The binder covered a patch of helices and loops on the HPr domain-containing protein from Oceanospirillum. The helices offered a largely hydrophobic surface, rich in methionine, while the adjoining loops presented polar side chains and backbone groups.

The target sequence was: MLDFTVMVTNSKGFHLRPASQLLQLVSKLEATVTLRHPASGRKADCRNMMALMLMSSPKDTEFVIEVMAECEAHELAAKAQIIKLFDNGFNEHS

The starting binder was a nanobody (VHH) with this sequence: EVQLVESGGGLVQPGRSLTLSCAASGFISSASIHGWYRQAPGKQRELVAAIQEGLAANADSVKGRFTISRDNAKNSIYLQMNSLRPEDTALYYCARIRFRGGRLTADVWGQGTQVTVSS

Co-folded model of the target and the binder:
């Protein structure tokens, strides 16, 4: 298992559209991925669209991503892709 | 101030369909989350479907059977319920959901509309 912090950088925040993009990315991974909001203690399985929608949060929210896969190489690959999605603001400009 | 009014509930046989409607009396932003909750006798209220900006999600218990939709021209939210089962019997509420205090909570509720699925 691997965990790491990500931040919501896009101006509209994490809502259903970013949640859908995270779900789509995770669906291609050979890994179990959990999104956690440490401040509230809430968490969501990233393959569950309802759970992700309920994690909706504004810009500058920090989440912890937990990744579990068969091997470390798969966990590191998942981490790199998830970090890129968050760093790119879910491909939403500004 | 937003007010929500549900309609379309009733008594139906298993396997049949119903469409629930939720009319809003004020502006509903596409960025707002709207959902349908249900409460069966002796159970807690549970979220079964939600919509934001045309993206929809369903609880696992109703996935593939219920579809939430929005009609902006009519300022309304709908729940299409197909293949109804006795366990879907509940009081159904339309709600607006807001982010407050680090969590999503319903802050506007309708009065509810009863759905009873029985042979």
């Amino acid at each position: 298992m691997l965990d790491f912090t990500v931040m919501v950088t896009n101006s509209k925040g994490f809502h259903l559209r970013p949640a859908s993009q995270l779900l789509q990315l995770v669906s291609k991974l050979e890994a179990t991925v959990t999104l956690r909001h440490p401040a509230s203690g809430r968490k969501a399985d990233c393959r569950n669209m309802m759970a992700l929608m309920l994690m909706s949060s504004p810009k500058d929210t920090e989440f912890v991503i937990e990744v579990m896969a068969e091997c470390e190489a798969h966990e590191l690959a998942a981490k790199a892709q998830i970090i890129k999605l968050f760093d790119n603001g879910f491909n939403e400009h500004s | 101030e937003v007010q929500l009014v549900e309609s379309g509930g009733g008594l139906v046989q298993p396997g049949r369909s119903l469409t629930l409607s939720c009319a809003a009396s004020g502006f509903i932003s596409s960025a707002s989350i709207h959902g349908w909750y249900r409460q069966a006798p002796g159970k807690q209220r549970e979220l079964v479907a939600a919509i934001q900006e045309g993206l929809a999600a369903n609880a696992d218990s109703v996935k593939g059977r219920f579809t939430i939709s929005r009609d902006n021209a009519k300022n309304s939210i709908y729940l299409q319920m197909n293949s109804l089962r006795p366990e879907d019997t509940a009081l159904y509420y339309c709600a607006r959901i807001r982010f407050r205090g680090g969590r999503l909570t319903a802050d506007v509720w309708g009065q509810g509309t009863q759905v009873t699925v029985s042979s």

Residues are numbered sequentially along each chain, not by an antibody scheme. The helical part of the target site comprised Leu16, Arg17, Ser20, Met49, Met50 and Met53, and the loops contributed Lys12 through His15, Asn48, and Ser56 through Pro58. At the start, the binder's second complementarity-determining region (CDR2) and its framework Leu47 lay against the helices, while CDR3 rested around target Ser56.

All structures and binding changes came from a computational model assessing predicted interfaces, and none was measured. Each candidate was made from, and compared with, the best design so far, called the baseline.

## Candidate 1: positions 51 and 104

With leucine in place of Ile51 and phenylalanine in place of Leu104, predicted binding was reduced. Binder Ile51 in CDR2 had only grazed target Leu16, whereas Leu104 in CDR3 had packed against target Leu54 and Ser56. The candidate could not be placed reliably on the target, so neither edit could be singled out, and both were dropped.

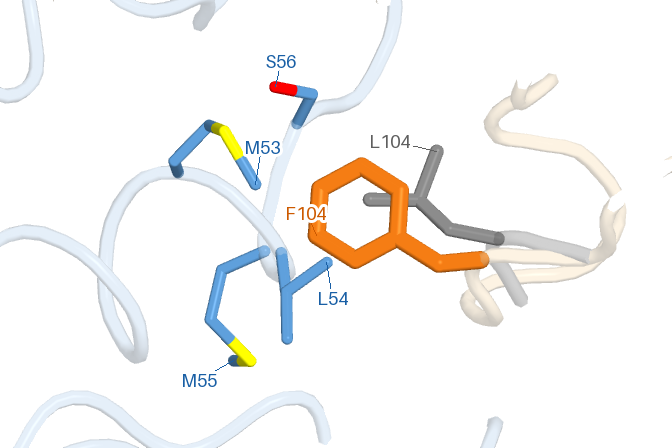
Phenylalanine (orange) in place of Leu104 (gray) is laid onto the earlier pose beside target Met53, Leu54, Met55 and Ser56 (blue). Throughout, dashed lines are the polar contacts of just the one model drawn; a bond that most other predictions lack is treated as absent in the text.

## Candidate 2: positions 57 and 58

Swapping in methionine in place of Ala57 and histidine in place of Asn58 gave a weaker predicted binder. In CDR2, Ala57 had nestled against target Met49 and Met50, and Asn58 had brushed the latter. No dependable pose emerged, though a long side chain may have crowded the space occupied by alanine's methyl group. The baseline stood.

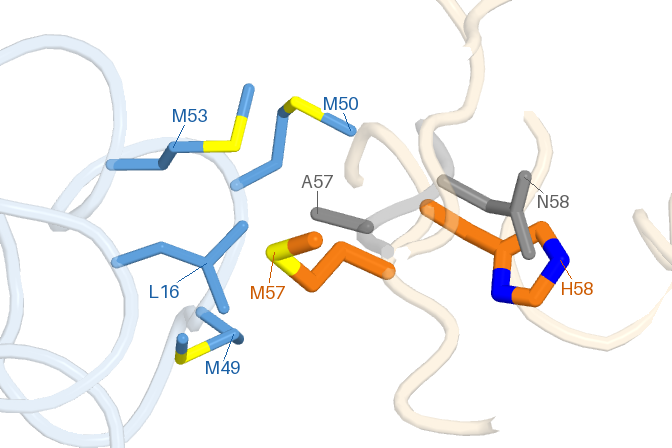
Methionine in place of Ala57 and histidine in place of Asn58 appear with target Leu16, Met49, Met50 and Met53.

## Candidate 3: positions 56 and 57

Against the baseline, the candidate with tryptophan in place of Ala56 and leucine in place of Ala57 lost on predicted affinity. Both edits added bulk near target Met49, which binder Ala56 had scarcely reached. Crowding was again plausible, but the pose was too uncertain to show it, and neither edit was kept.

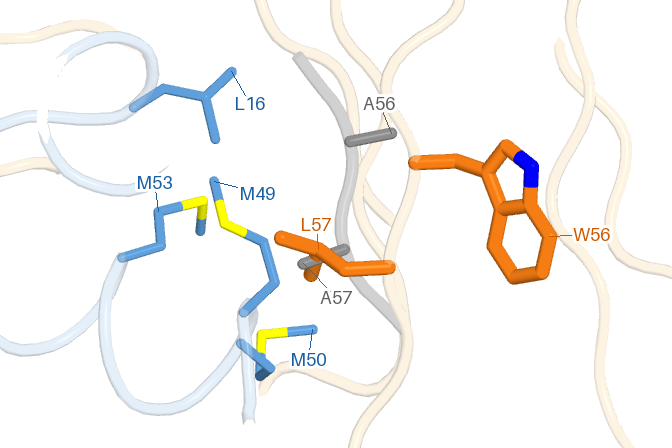
Tryptophan in place of Ala56 and leucine in place of Ala57 appear with target Leu16, Met49, Met50 and Met53.

## Candidate 4: positions 56 and 58

Given threonine in place of Ala56 and tyrosine in place of Asn58, the model expected improved binding. Like their predecessors, the new residues only skimmed target Met49 and Met50, so their own contacts did not explain the gain. Elsewhere, however, binder Glu53 formed a salt bridge with target Arg17. The pair may have settled CDR2 into a shape that brought these opposite charges together. Both edits entered the baseline.

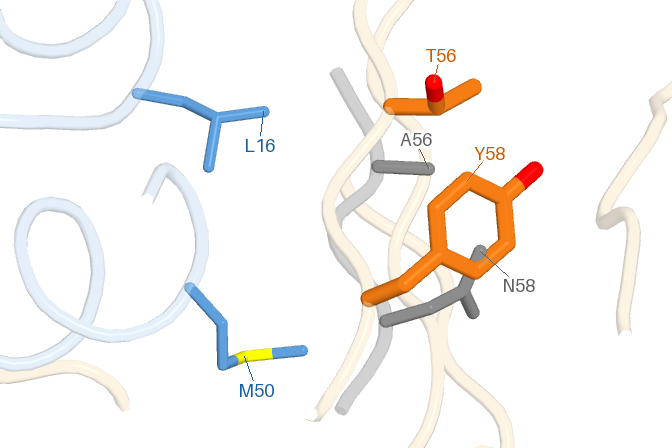
Threonine in place of Ala56 and tyrosine in place of Asn58 are shown with target Leu16 and Met50.

## Candidate 5: positions 53 and 99

With glycine in place of Glu53 and valine in place of Phe99, computed binding was reduced. Glycine gave up the salt bridge to target Arg17. Binder Phe99 in CDR3 had lain across target Gly13, Phe14, His15 and Ser56, but the smaller valine kept only a faint contact with His15. Either loss could have mattered, and the baseline was retained.

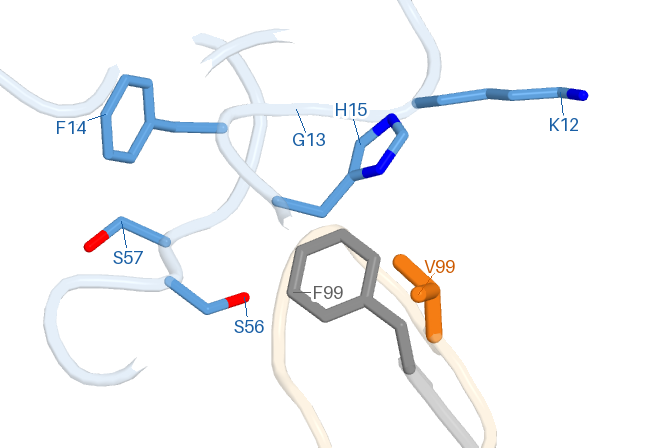
Valine in place of Phe99 is shown with target Lys12 through His15, Ser56 and Ser57.

## Candidate 6: position 104

Putting glycine in place of Leu104 left a weaker binder in the model. In the baseline, this leucine had rested on target Met53 and Ser56. Glycine removed the side chain and probably loosened CDR3, although no trustworthy pose was available to confirm this. The edit was discarded.

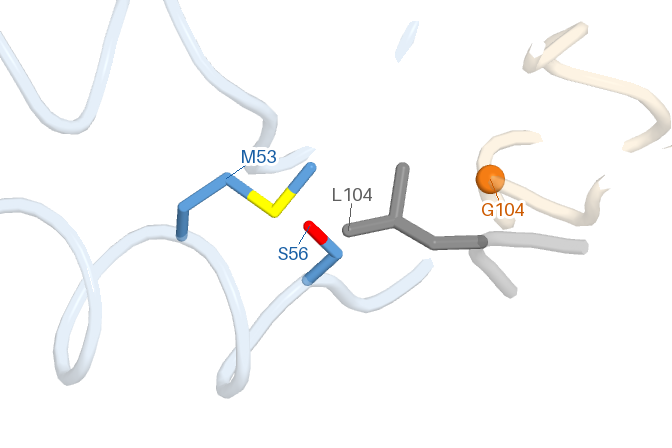
Glycine in place of Leu104 is shown with target Met53 and Ser56.

## Candidate 7: position 57

Compared with the baseline, the candidate with serine in place of Ala57 fell behind on predicted affinity and was dropped. Its placement was uncertain, leaving the new contacts unknown. A hydroxyl facing target Met49 and Met50 would probably have shed water without finding a good hydrogen-bond partner, a cost that alanine avoided.

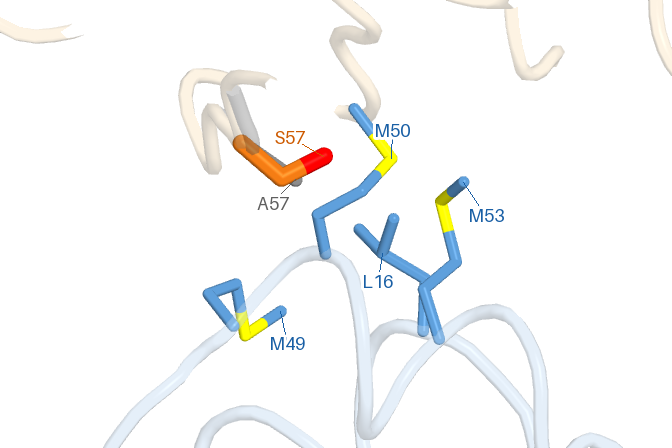
Serine in place of Ala57 appears with target Leu16, Met49, Met50 and Met53.

## Candidate 8: positions 56 and 59

Given alanine in place of Thr56 and phenylalanine in place of Ala59, the model expected diminished binding. Before and after, position 56 made only glancing contact with target Met49, as did position 59 with target Met50. The contacts offered no explanation, and the baseline kept Thr56 and Ala59.

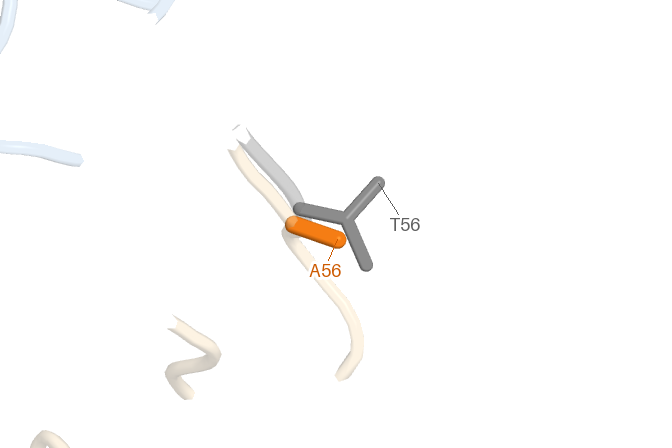
Alanine in place of Thr56 is shown, with no target residue near enough to draw.

## Candidate 9: positions 58 and 104

With glycine in place of Tyr58 and asparagine in place of Leu104, binding was predicted to fall. The pose shifted, and Asn104 hydrogen-bonded to the backbone of target Leu54 and Ser56 while leaning on Leu54. Binder Leu47 also reached that leucine, and binder Phe99 exchanged target His15 for Pro58.

Meanwhile, the salt bridge to target Arg17 broke, and binder Leu55 left target Ser20. The new contacts apparently did not repay those lost, and neither edit was kept.

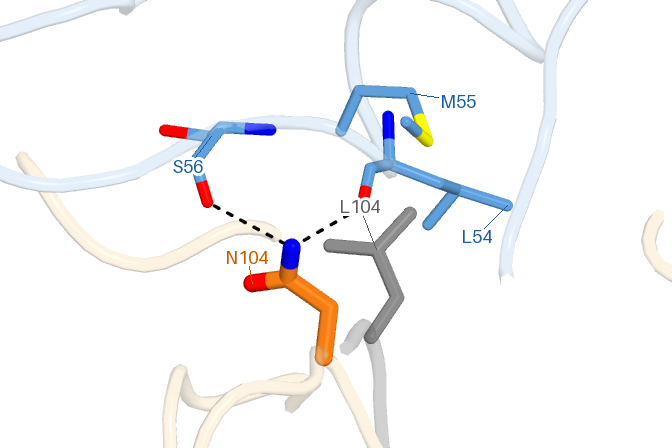
Asparagine in place of Leu104 appears with target Leu54, Met55 and Ser56, the old binder laid onto the new pose.

## Candidate 10: position 99

Swapping in serine in place of Phe99 left predicted binding about level with the baseline. The ring's packing against target Gly13, Phe14, His15 and Ser56 gave way to a hydrogen bond with Ser56. This even trade suggested that a polar contact could serve these loops about as well as aromatic bulk. The baseline did not change.

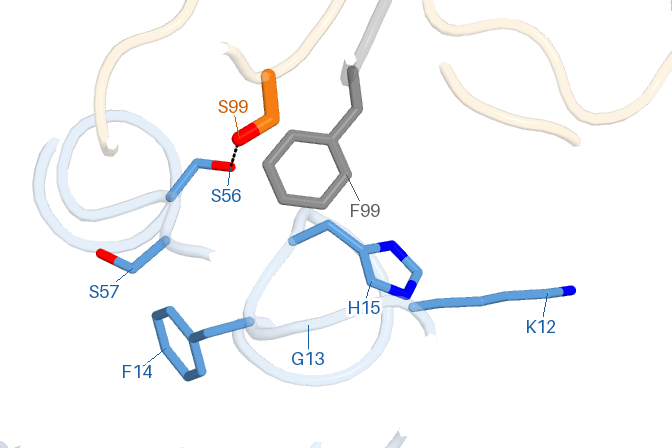
Serine in place of Phe99 appears with target Lys12 through His15, Ser56 and Ser57.

## Candidate 11: position 104

Against the baseline, the candidate with tyrosine in place of Leu104 won on predicted affinity by a wide margin. Tyrosine preserved the packing against target Met53 and Ser56, extended it to His15, and hydrogen-bonded to the backbone of target Leu16. Its ring seemed to do leucine's job while carrying a hydroxyl to a partner farther away.

The backbone of binder Gly102 also gained a hydrogen bond to target Ser56, although binder Gln52 and Leu55 lost their packing against target Leu16. Tyr104 was carried forward.

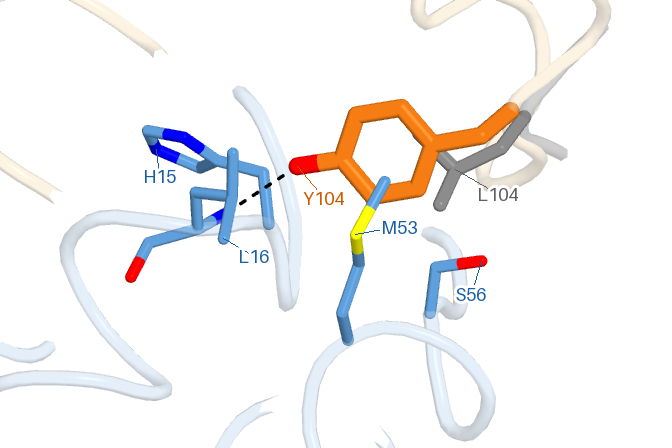
Tyrosine in place of Leu104 is shown with target His15, Leu16, Met53 and Ser56.

## Candidate 12: positions 99 and 105

Given arginine in place of Phe99 and valine in place of Thr105, the model expected stronger binding. Phenylalanine had lain against target Phe14, His15 and Ser56. Arginine stayed against His15 and hydrogen-bonded to target Ser56 and the backbone of Lys12, Phe14 and Ser57. A long side chain tipped with hydrogen-bond donors plausibly suited these loop carbonyls. Binder Leu55 also regained target Leu16.

Position 105 had no lasting target contact with either residue, making arginine the likelier contributor, but the edits were never separated. Both joined the baseline.

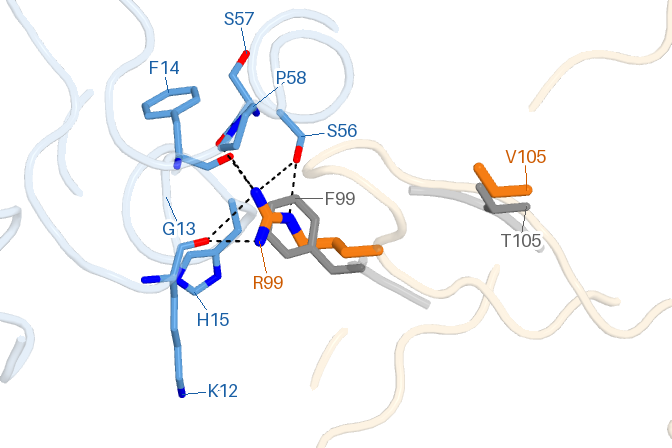
Arginine in place of Phe99 and valine in place of Thr105 appear with target Lys12 through His15 and Ser56 through Pro58.

## Candidate 13: positions 55 and 57

With aspartate in place of Leu55 and glycine in place of Ala57, modelled binding was sharply reduced. Leu55 had covered target Leu16, Arg17 and Ser20, and Ala57 had met target Met49 and Met50. Both edits withdrew nonpolar surface from the helices, but without a reliable pose the new contacts were unknown. The candidate was set aside.

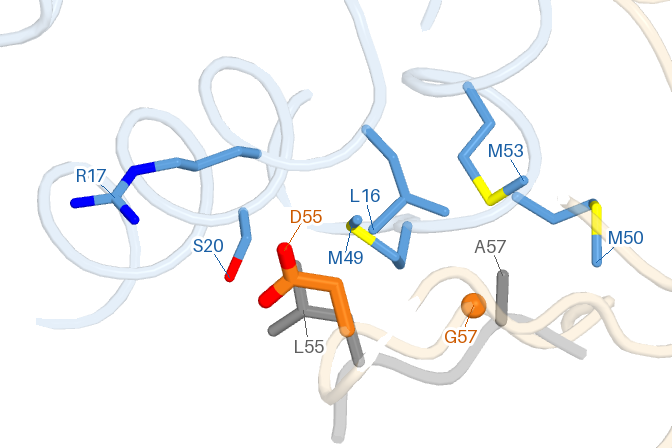
Aspartate in place of Leu55 and glycine in place of Ala57 appear with target Leu16, Arg17, Ser20, Met49, Met50 and Met53.

## Candidate 14: positions 52 and 57

Introducing glutamate in place of Gln52 and glycine in place of Ala57 produced a far weaker predicted binder. Where glutamine had only brushed target Leu16, glutamate packed against it and formed a salt bridge with target Lys12. Binder Asp60 also settled against target Asn48.

Gly57, however, merely grazed target Met49, Met50 and Met53, while binder Leu47 lost its packing with Met53 and binder Leu55 with target Ser20. The lost packing seemed to outweigh the gains, and the baseline stood.

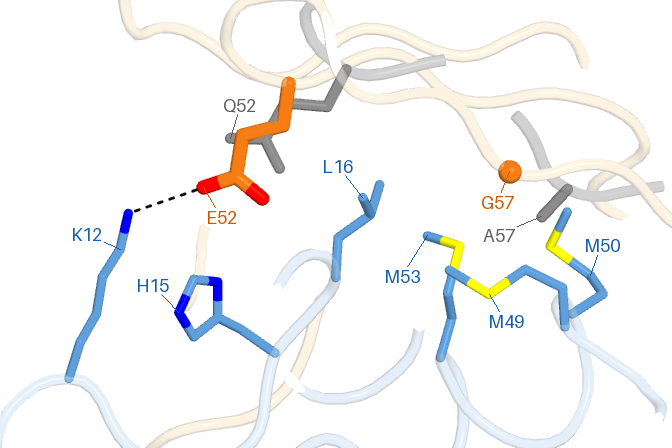
Glutamate in place of Gln52 and glycine in place of Ala57 appear with target Lys12, His15, Leu16, Met49, Met50 and Met53.

## Candidate 15: position 55

Set against the baseline, the candidate with only aspartate in place of Leu55 lost heavily on predicted affinity and was rejected. Aspartate still touched target Leu16 but no longer packed against Arg17 or Ser20, and it formed no salt bridge with that arginine. This spot appeared to reward nonpolar coverage despite the nearby positive charge.

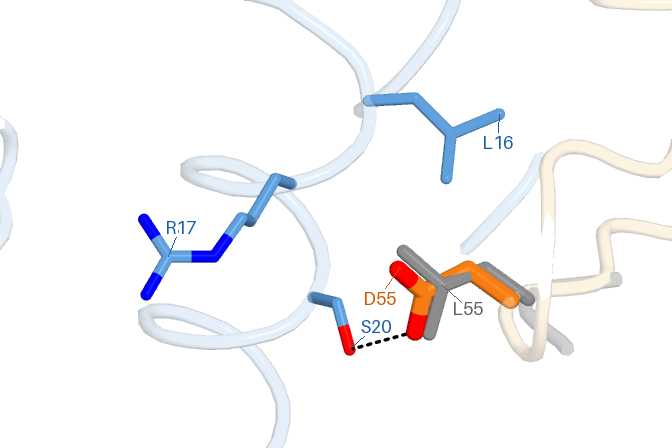
Aspartate in place of Leu55 is shown with target Leu16, Arg17 and Ser20.

## Candidate 16: position 52

Given only glutamate in place of Gln52, the model expected essentially unaltered binding. Contact with target Leu16 became closer, but the salt bridge to target Lys12 seen in candidate 14 did not recur. The edit was tolerated but not adopted.

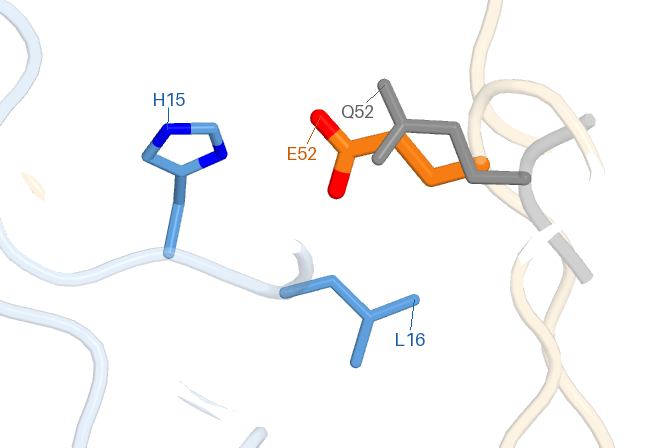
Glutamate in place of Gln52 is shown with target His15 and Leu16.

## Candidate 17: positions 28 and 52

With threonine in place of Ile28 and glutamate in place of Gln52, predicted binding was roughly maintained. Glutamate again lay against target Leu16, and position 28 in CDR1 made no persistent target contact before or after, consistent with the lack of effect. Neither edit was carried forward.

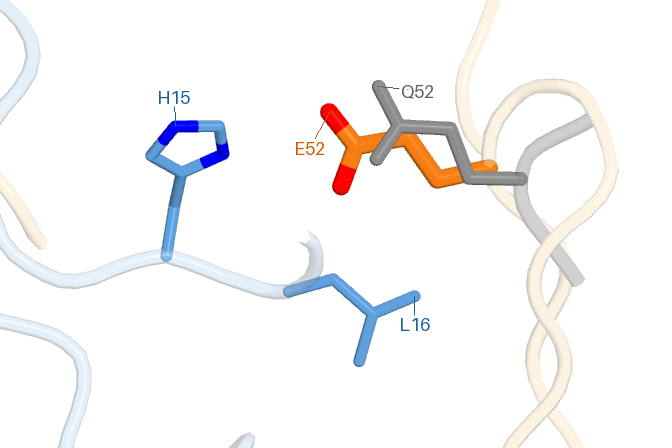
Glutamate in place of Gln52 appears beside target His15 and Leu16.

## Candidate 18: position 57

Swapping in glycine alone in place of Ala57 gave a much weaker predicted binder, so alanine stayed. Close packing against target Met49 and Met50 dwindled to marginal contact. Losing the methyl group, perhaps together with added backbone flexibility, could therefore have accounted for the decline in candidate 14.

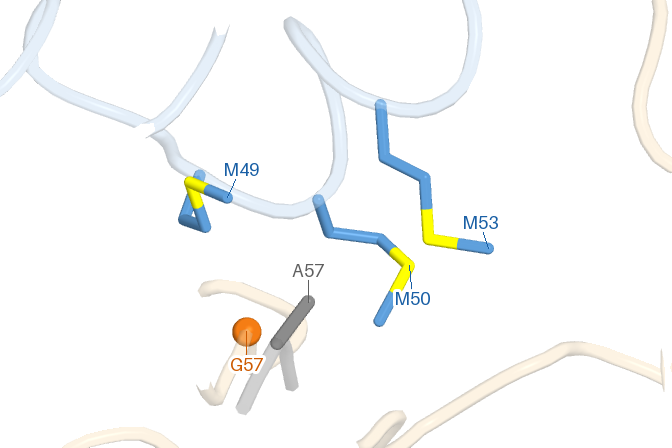
Glycine in place of Ala57 is shown with target Met49, Met50 and Met53.

## The resulting design

The best design was candidate 12, predicted to bind far better than the start and modelled with a confident interface. It carried threonine in place of Ala56, tyrosine in place of Asn58, arginine in place of Phe99, tyrosine in place of Leu104 and valine in place of Thr105.

Its sequence was: EVQLVESGGGLVQPGRSLTLSCAASGFISSASIHGWYRQAPGKQRELVAAIQEGLTAYADSVKGRFTISRDNAKNSIYLQMNSLRPEDTALYYCARIRRRGGRYVADVWGQGTQVTVSS

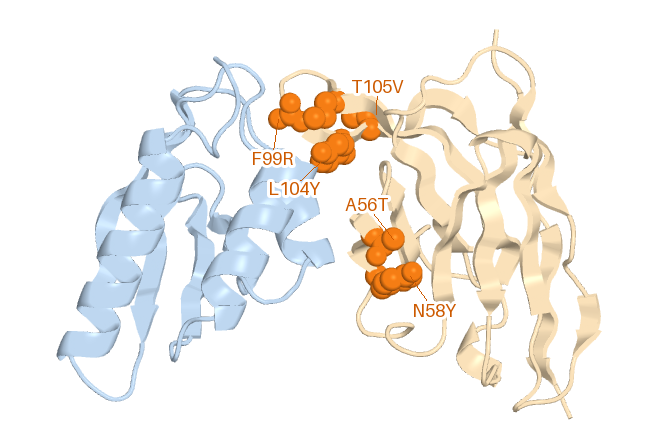
The whole final complex shows the target in pale blue, the binder in pale orange and the side chains that differ from the start as orange spheres.

Over the target's helices, the predictions favored closely fitted nonpolar side chains: leucine at binder position 55 against target Leu16, Arg17 and Ser20, and alanine at 57 against target Met49 and Met50. Binder Leu47 and Ala50, never varied, completed this packing. Polar support came from binder Glu53 paired with target Arg17 and binder Asp60 hydrogen-bonded to target Asn48. Binder Thr56 and Tyr58 were favored together, probably for an indirect effect.

Toward the loops, the predictions favored long side chains that could both pack and hydrogen-bond to the target backbone: tyrosine at 104 most clearly, and arginine at 99, tested only alongside valine at 105. Positions 28 and 52 tolerated the edits tried. The predictions argued most strongly against aspartate at 55 and glycine at 57, and also against serine at 57 and glycine at 104. Bulkier residues at 57 were disfavored too, although that evidence came only from paired edits.